Reshaping a minibinder against ChpC

The starting design was a 72-residue minibinder with three helices, set against the chemosensory pili system protein ChpC from Pseudomonadota. All structures and binding effects described here are model predictions, and experiments might show something different.

Target sequence: MAELPREIRGVMVPITEGRVLLPNATVAEVISYTRPESIPNAPAWLLGRLPWRGWRLPLFSFPMLTGQLADESRTNARVAVLKALGGNASMPFLALLAQGFPRLTTITQELLIPTSDEHPHAPGVRAEVLVRDDRAIIPDLDAIEGMVARALAA

Starting design: GSSESQSAEEEARNRAALEAQFKEYAKKNPEAAAELEKKRGPNSVLQISLEDAKEGVRAFDRFIRRVLGLDQ

Predicted starting complex, target first:
Amino acid sequence: MAELPREIRGVMVPITEGRVLLPNATVAEVISYTRPESIPNAPAWLLGRLPWRGWRLPLFSFPMLTGQLADESRTNARVAVLKALGGNASMPFLALLAQGFPRLTTITQELLIPTSDEHPHAPGVRAEVLVRDDRAIIPDLDAIEGMVARALAA
Amino acid sequence: GSSESQSAEEEARNRAALEAQFKEYAKKNPEAAAELEKKRGPNSVLQISLEDAKEGVRAFDRFIRRVLGLDQ
């Protein structure tokens, strides 16, 4: 059995009223926000499709997806392009709206503290934590991929 | 929300750190980097790169689960 490493790398992505903590390996690229193509009848949190390297990425807002916010600003926003690792061949990447340039973060066991006793969490949320002193949400990426796929199929 | 906009200096530091990591990844994975540069639709070469990322995500998930007590 492999021992738990003393530290792991993550990426802290700014969002409205907080941050999302992602596995380092999921972030493919960070680009400037541009207006996405509309998706007819999409839920508000699915902002559209964004051209990137020959794909048309589904772009979503995390705080809108979890129901914490009705609308998220796009002014001076960035986009974190994420590898979608749930095995859906028609969606190898997806895109997350970011309120600033994401920060590479090294996390030790002592720095990572849960901040919510609520179980289960809202759909799309795996955990709510402090990383050192910064509040962050660890998303349930598999759930999010499913939500996006279902929204696109509707 | 963010109570203050990210400063230009903070953004530059964050960009430099992430770009350095991307450059290091590209040196260690030249075929995957080359395929990403060659704009392509969904194909098997990018699937291989995504499989490499799965190992990193599993390590991250195991770390988080163990530290937060989510394995119960």
């Amino acid at each position: 059995m492999a021992e738990l490493p003393r530290e792991i790398r993550g990426v802290m992505v700014p969002i409205t009223e907080g941050r999302v903590l992602l596995p380092n390996a999921t972030v493919a690229e960070v680009i400037s926000y541009t207006r996405p193509e509309s998706i007819p009848n999409a839920p508000a949190w699915l902002l559209g499709r964004l051209p990137w390297r020959g794909w048309r990425l589904p772009l979503f807002s995390f705080p809108m997806l979890t129901g914490q916010l009705a609308d998220e600003s796009r002014t001076n926003a960035r986009v974190a392009v994420l590898k979608a690792l749930g095995g859906n061949a028609s969606m190898p990447f997806l895109a997350l709206l970011a309120q600033g340039f994401p920060r590479l973060t090294t996390i030790t066991q002592e720095l990572l503290i849960p901040t919510s006793d609520e179980h289960p969490h809202a759909p799309g949320v795996r955990a709510e934590v402090l990383v050192r002193d910064d509040r962050a949400i660890i998303p349930d990426l598999d759930a999010i991929e499913g939500m996006v796929a279902r929204a696109l199929a509707a | 929300g963010s109570s203050e906009s990210q400063s230009a200096e903070e953004e530059a530091r964050n960009r430099a750190a992430l770009e350095a990591q991307f450059k290091e990844y590209a040196k260690k994975n030249p075929e995957a980097a080359a395929e990403l540069e060659k704009k392509r639709g969904p194909n098997s070469v990018l699937q291989i790169s995504l499989e490499d990322a799965k190992e990193g995500v599993r390590a991250f998930d195991r770390f988080i689960r163990r530290v937060l007590g989510l394995d119960q």

The binder's first helix lay against a target loop around Phe101, and its second touched target Arg53. A connecting loop led to the third helix, which covered a largely hydrophobic stretch including target Ile8, Pro23, Leu85 and Leu112. Each new design was made from the best so far, the incumbent, and compared with it.

R15L, in the first helix, scored far below the starting design. Binder Arg15 had rested on target Phe101, close to the like charge of target Arg78. Leucine might have been expected to relieve that repulsion, but the variant could not be placed reliably, so its contacts offered no explanation.

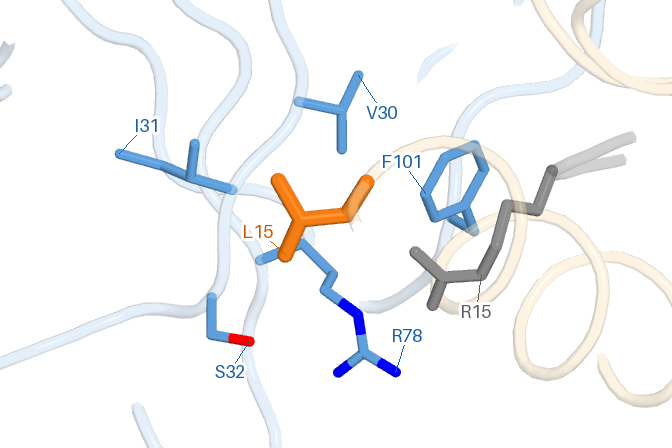
R15L laid onto the earlier pose, with the old side chain gray, the new one orange and target residues, including Arg78 and Phe101, blue. In every panel, a dashed line is a polar contact in that particular model; a bond that most other predictions lack is treated as absent in the text.

With I64P, in the third helix, predicted affinity fell sharply. Binder Ile64 had packed against target Ile138, and no dependable pose remained. Proline lacks the backbone NH needed for helical hydrogen bonding, so it probably disturbed the helix as well as this contact.

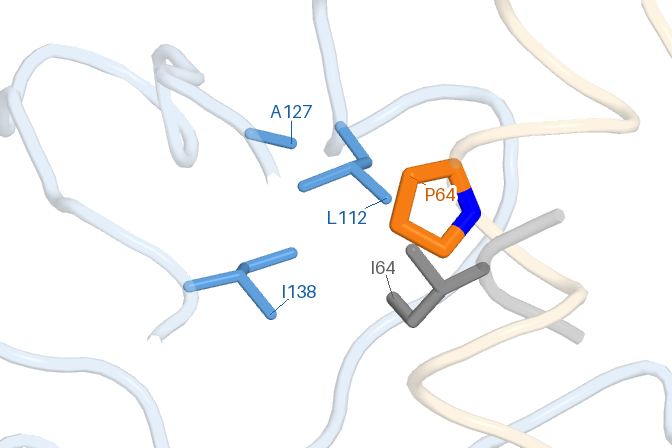
I64P beside target Leu112, Ala127 and Ile138.

The charge reversal E11R ranked lower. In the first helix, binder Glu11 had formed a salt bridge with target Arg78 and leaned on Phe101. Arginine made no lasting contact, the pose shifted, and binder Gln6 lost its hold on the same target loop. An acidic side chain apparently suited the neighboring positive charge better.

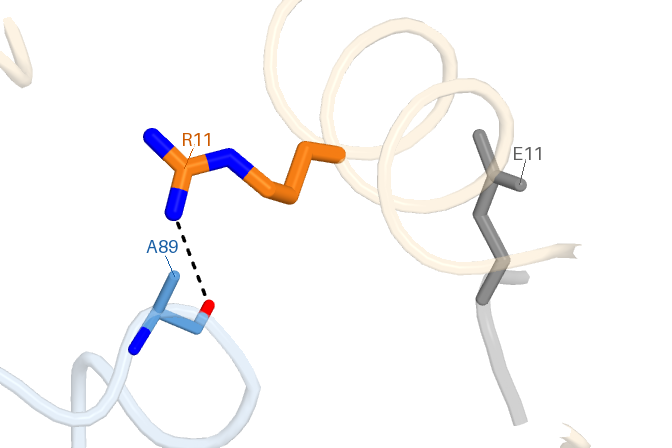
E11R near target Ala89, with the old binder laid onto the new pose.

A design pairing N14F with V67H was far inferior by the score. Binder Asn14 had hydrogen-bonded to the backbone of target Phe101, while binder Val67 sat against target Gln109 and Leu112. The changes added bulk to both main contact helices and left no trustworthy pose, but neither could be blamed individually.

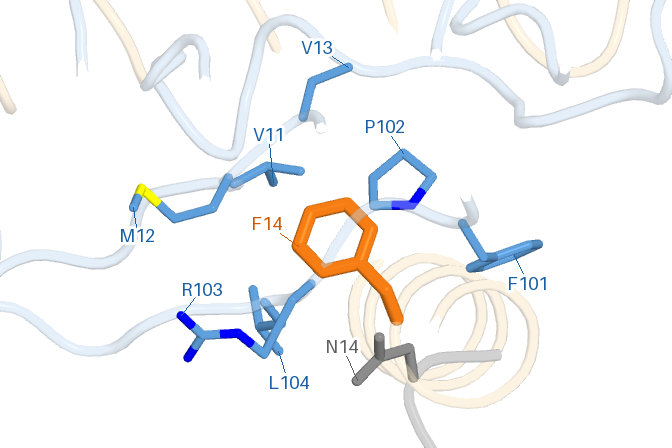
N14F laid onto the earlier pose, near target Val11, Phe101 and Arg103.

Together, F22H, R40E and F60V scored below the incumbent. Binder Phe22 and Arg40 had only grazed the target; histidine still did, and glutamate made no steady contact. In the third helix, binder Phe60 had covered target Ile8, Leu21, Leu22 and Pro23, and valine reached neither leucine. That lost packing was a plausible cause, though this design did not isolate it.

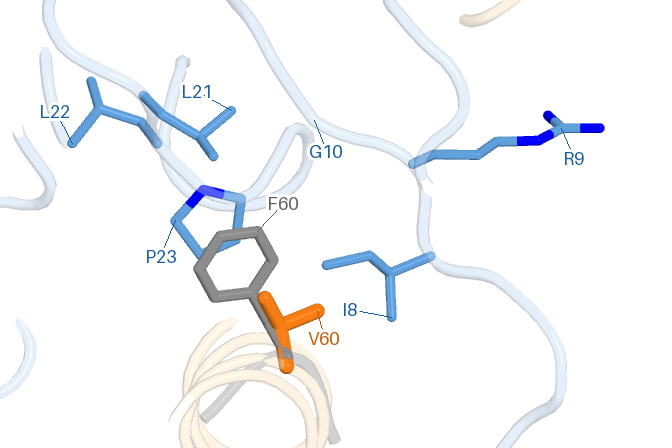
F60V among target Ile8, Leu21, Leu22 and Pro23.

Predicted affinity fell steeply with N14E and F63K. Binder Phe63 had spread over a broad patch including target Pro5, Ile8 and Ile107, which a charged lysine would probably cover poorly. Glutamate also lacked the side-chain hydrogen-bond donor of binder Asn14. The complex became too uncertain to interpret, and either change could have contributed.

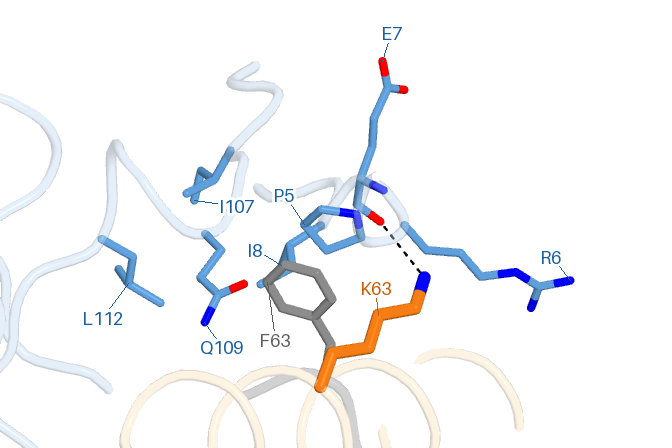
F63K with target Pro5, Ile8, Ile107 and Gln109.

G41P, in the connecting loop, ranked higher and became the incumbent. Glycine had made no stable contact, whereas proline packed against target Arg53. Nearby, binder Asn43 gained hydrogen bonds to the backbone of target Ser32, and binder Val45 met target Val30, although binder Asn14 lost its hydrogen bond. Proline may have stiffened the loop in a shape that fitted along this target strand.

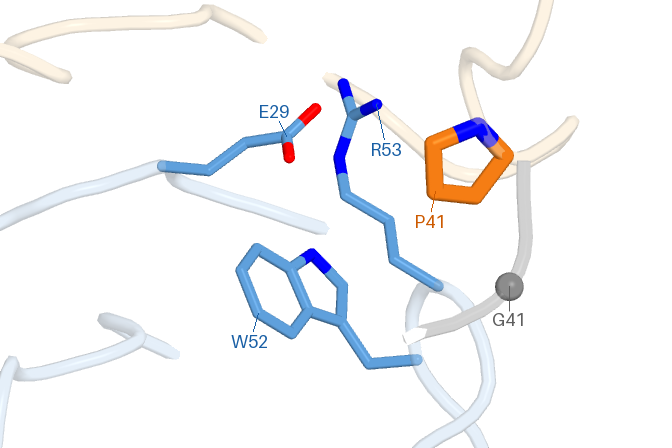
G41P near target Glu29, Trp52 and Arg53, with the old binder laid onto the new pose.

L46S, in the same loop, scored far below the new incumbent. Binder Leu46 had packed against target Phe101 and shared a backbone hydrogen bond with target Val30. Serine kept neither, and binder Asn43 lost its backbone pairing too. A hydrophobic side chain here probably helped seat the loop.

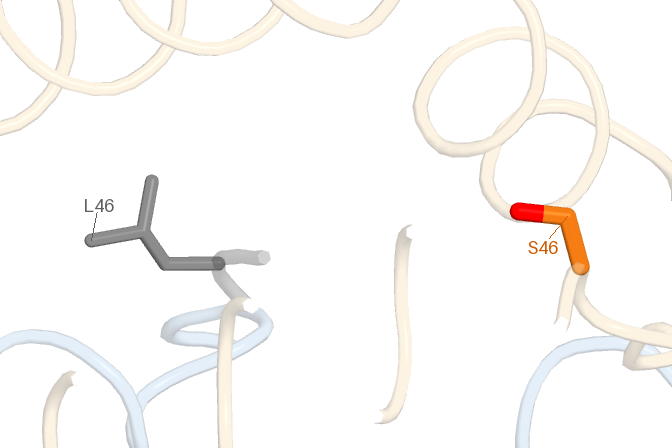
L46S, with the old binder laid onto the new pose and no target residue close enough to draw.

The combination of L18M and N43M was inferior by the score. Binder Leu18 had touched target Phe101, Pro102 and Leu104, but the pose shifted and methionine met target Ser90, Met91 and Leu152 instead. Binder position 43 lost its bonds to target Ser32, and binder Glu11 lost its salt bridge. Which change drove the move was unclear.

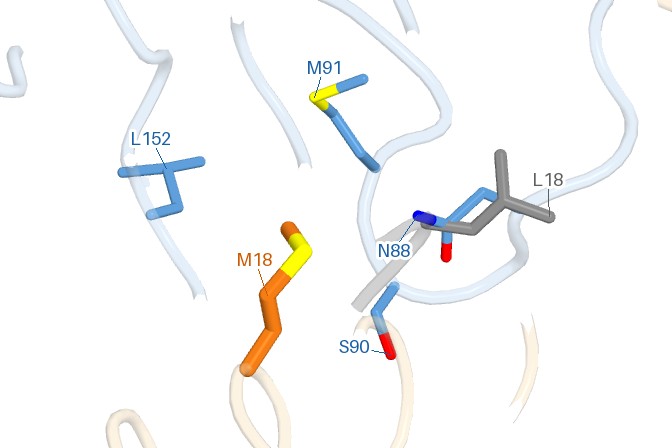
L18M near target Ser90, Met91 and Leu152, with the old binder laid onto the new pose.

A design carrying F60E, I64V and L70H ranked lower. Binder Glu60 kept target Pro23 and hydrogen-bonded to the backbone of Asn24, but gave up Ile8, Leu21 and Leu22. Binder Val64 still met target Ile138, and binder position 70 stayed marginal. Putting a charge on a hydrophobic patch seemed the likeliest cost, though the effects could not be separated.

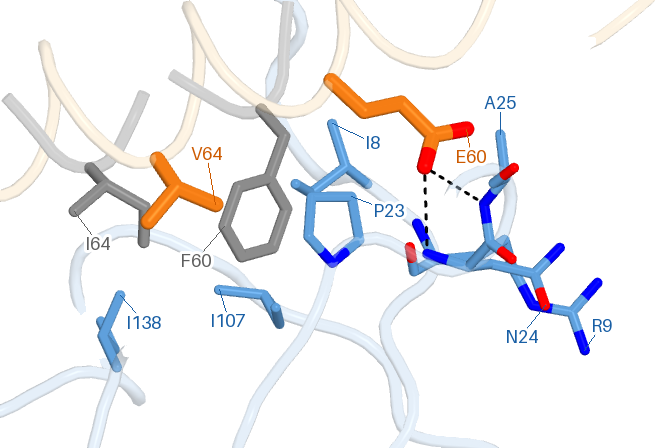
F60E and I64V with target Ile8, Pro23, Asn24 and Ile138.

With L18F, L46I and I48P, predicted affinity rose, and all three were carried forward. Binder Phe18 kept leucine's partners and also reached target Val30 and Arg103. Binder Ile46 traded the earlier contacts at that position for target Glu29, while Pro48 lost isoleucine's packing on target Val27 and backbone bond to Ala28. Elsewhere, binder Asn14 regained its hydrogen bond and binder Pro41 left target Arg53. The broader aromatic contact may have outweighed the loop's losses, but it was not tested alone.

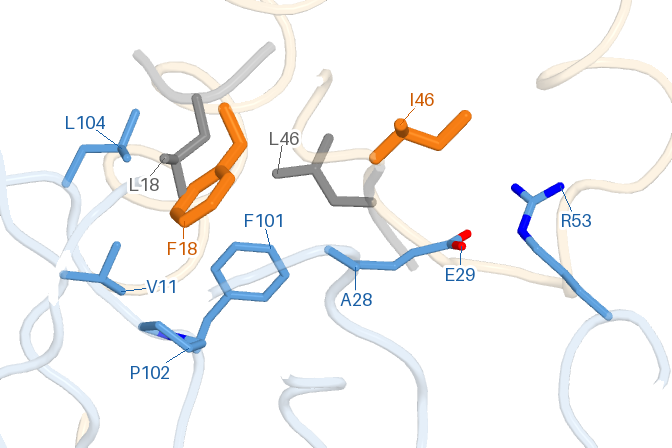
L18F and L46I with target Val11, Glu29, Phe101 and Leu104.

A53E, in the third helix, scored about level with the incumbent and was not kept. Alanine had touched target Leu85; glutamate instead formed a salt bridge with target Lys83. Binder Val57 meanwhile lost its packing on target Pro23 and Leu85, which may have cancelled any gain.

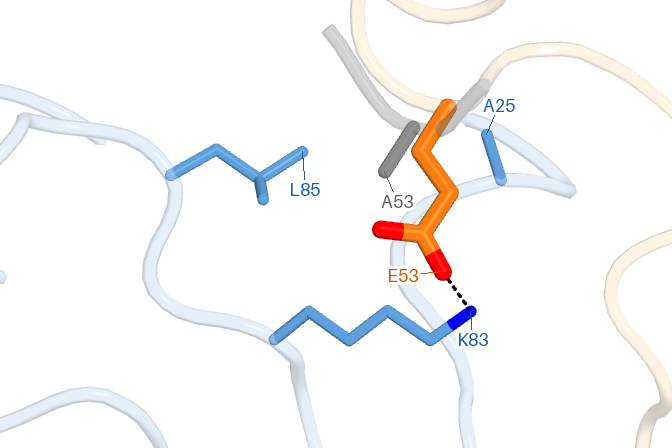
A53E beside target Ala25, Lys83 and Leu85.

The loop changes Q47A and P48W gave a design superior by the score, which became the incumbent. Binder Ala47 lost glutamine's hydrogen bond to target Asn24 but kept its packing and its backbone bond to target Ala28. Where proline had made no steady contact, binder Trp48 lay against target Ala28, Lys83 and Phe93. The large ring plausibly covered exposed nonpolar surface, though the gain belonged to the pair.

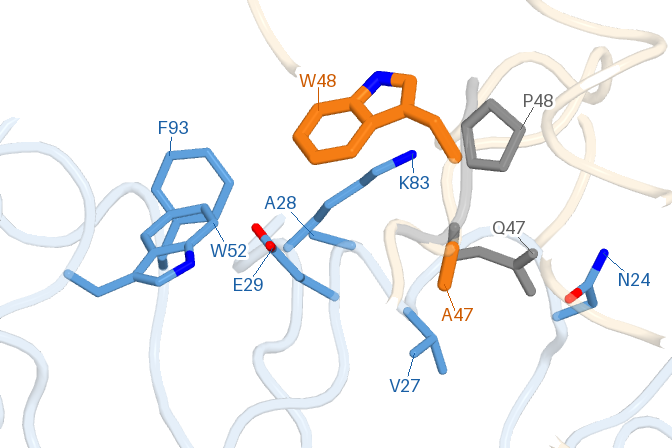
Q47A and P48W with target Asn24, Ala28, Lys83 and Phe93.

R15N, P41Y and V67Q together ranked much lower. In the incumbent, binder Arg15 had touched target Phe101, binder Pro41 target Glu29 and Ile31, and binder Val67 target Gln109 and Leu112. With all three regions altered and no credible placement, the cause could not be assigned.

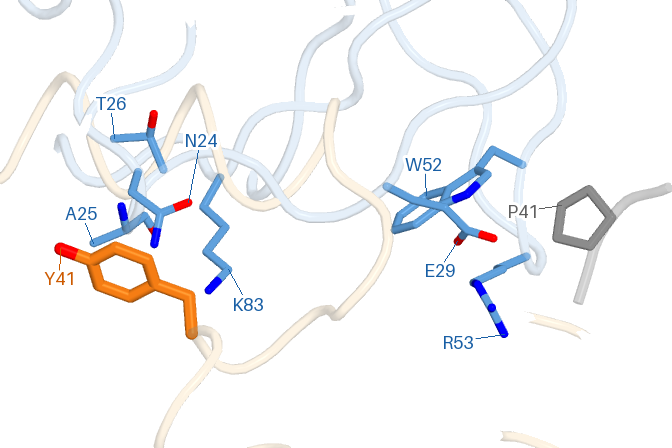
P41Y laid onto the earlier pose, with target Glu29, Trp52 and Arg53.

V57Q with F60I lowered predicted affinity. Binder Gln57 kept target Leu85 but lost Pro23, and binder Ile60 no longer reached target Leu22. Both changes thinned the third helix's hydrophobic packing, so either may have mattered.

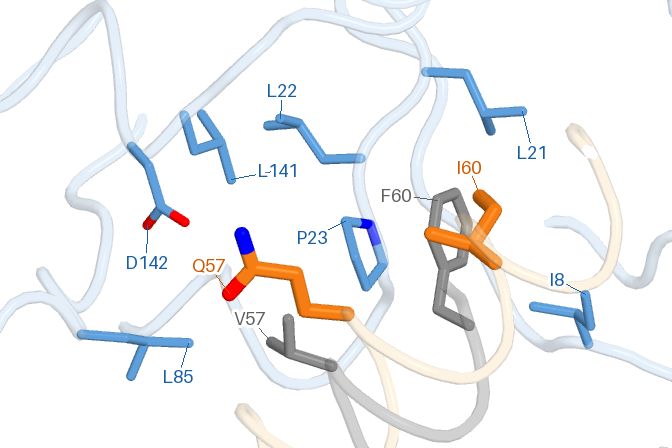
F60I and V57Q with target Ile8, Leu21, Leu22, Pro23 and Leu85.

On its own, F60V scored below the incumbent. Valine again kept target Ile8 and Pro23 while losing Leu21 and Leu22, and binder Phe63 and Leu68 also shed some packing. Since valine is hydrophobic too, this suggested that the site needed phenylalanine's reach, consistent with the isoleucine and glutamate designs.

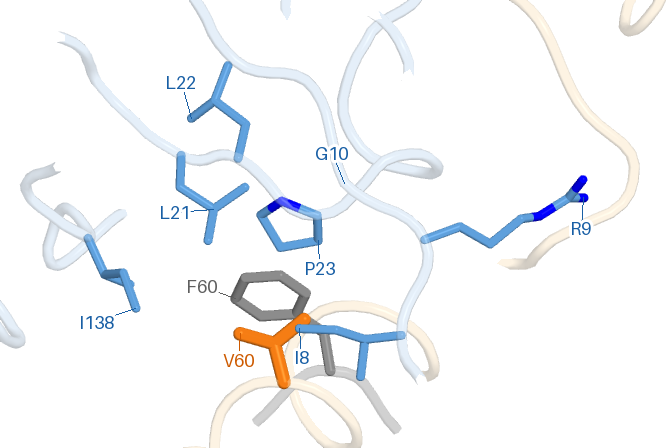
F60V near target Ile8, Leu21, Leu22, Pro23 and Ile138.

The best design overall carried L18F, G41P, L46I, Q47A and I48W relative to the start. It ranked far higher than the starting design, and its interface was predicted with confidence.

Final design: GSSESQSAEEEARNRAAFEAQFKEYAKKNPEAAAELEKKRPPNSVIAWSLEDAKEGVRAFDRFIRRVLGLDQ

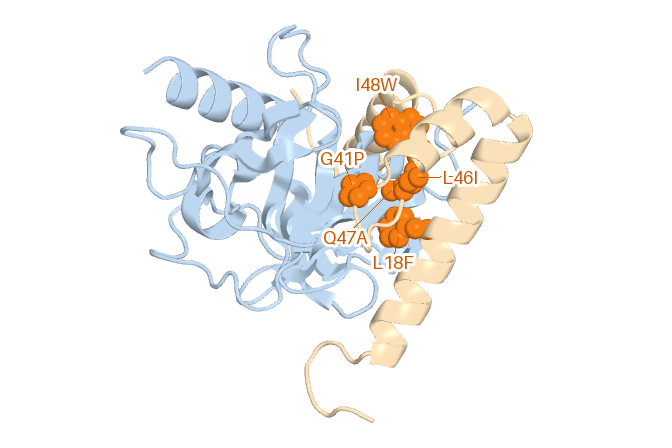
The final complex, with the target pale blue, the binder pale orange and side chains that differ from the start as orange spheres.

The predictions favored a binder that held ChpC in three places. In the first helix, they favored acidic Glu11 opposite target Arg78, with binder Asn14, Arg15 and an aromatic residue at 18 around target Phe101. In the loop, they favored proline at 41, a hydrophobic residue at 46, backbone pairing with target Ala28 and Val30, and tryptophan at 48 facing target Phe93. In the third helix, they favored a large aromatic residue at 60, supported by nonpolar residues at 57, 63, 64 and 67. The evidence for binder positions 14, 18, 48, 57, 63 and 67 came only from combined changes. The predictions disfavored reversing the charge at 11, leucine at 15, serine at 46, a smaller side chain at 60 and proline within the helix at 64, and they gave no reward for an added salt bridge at 53.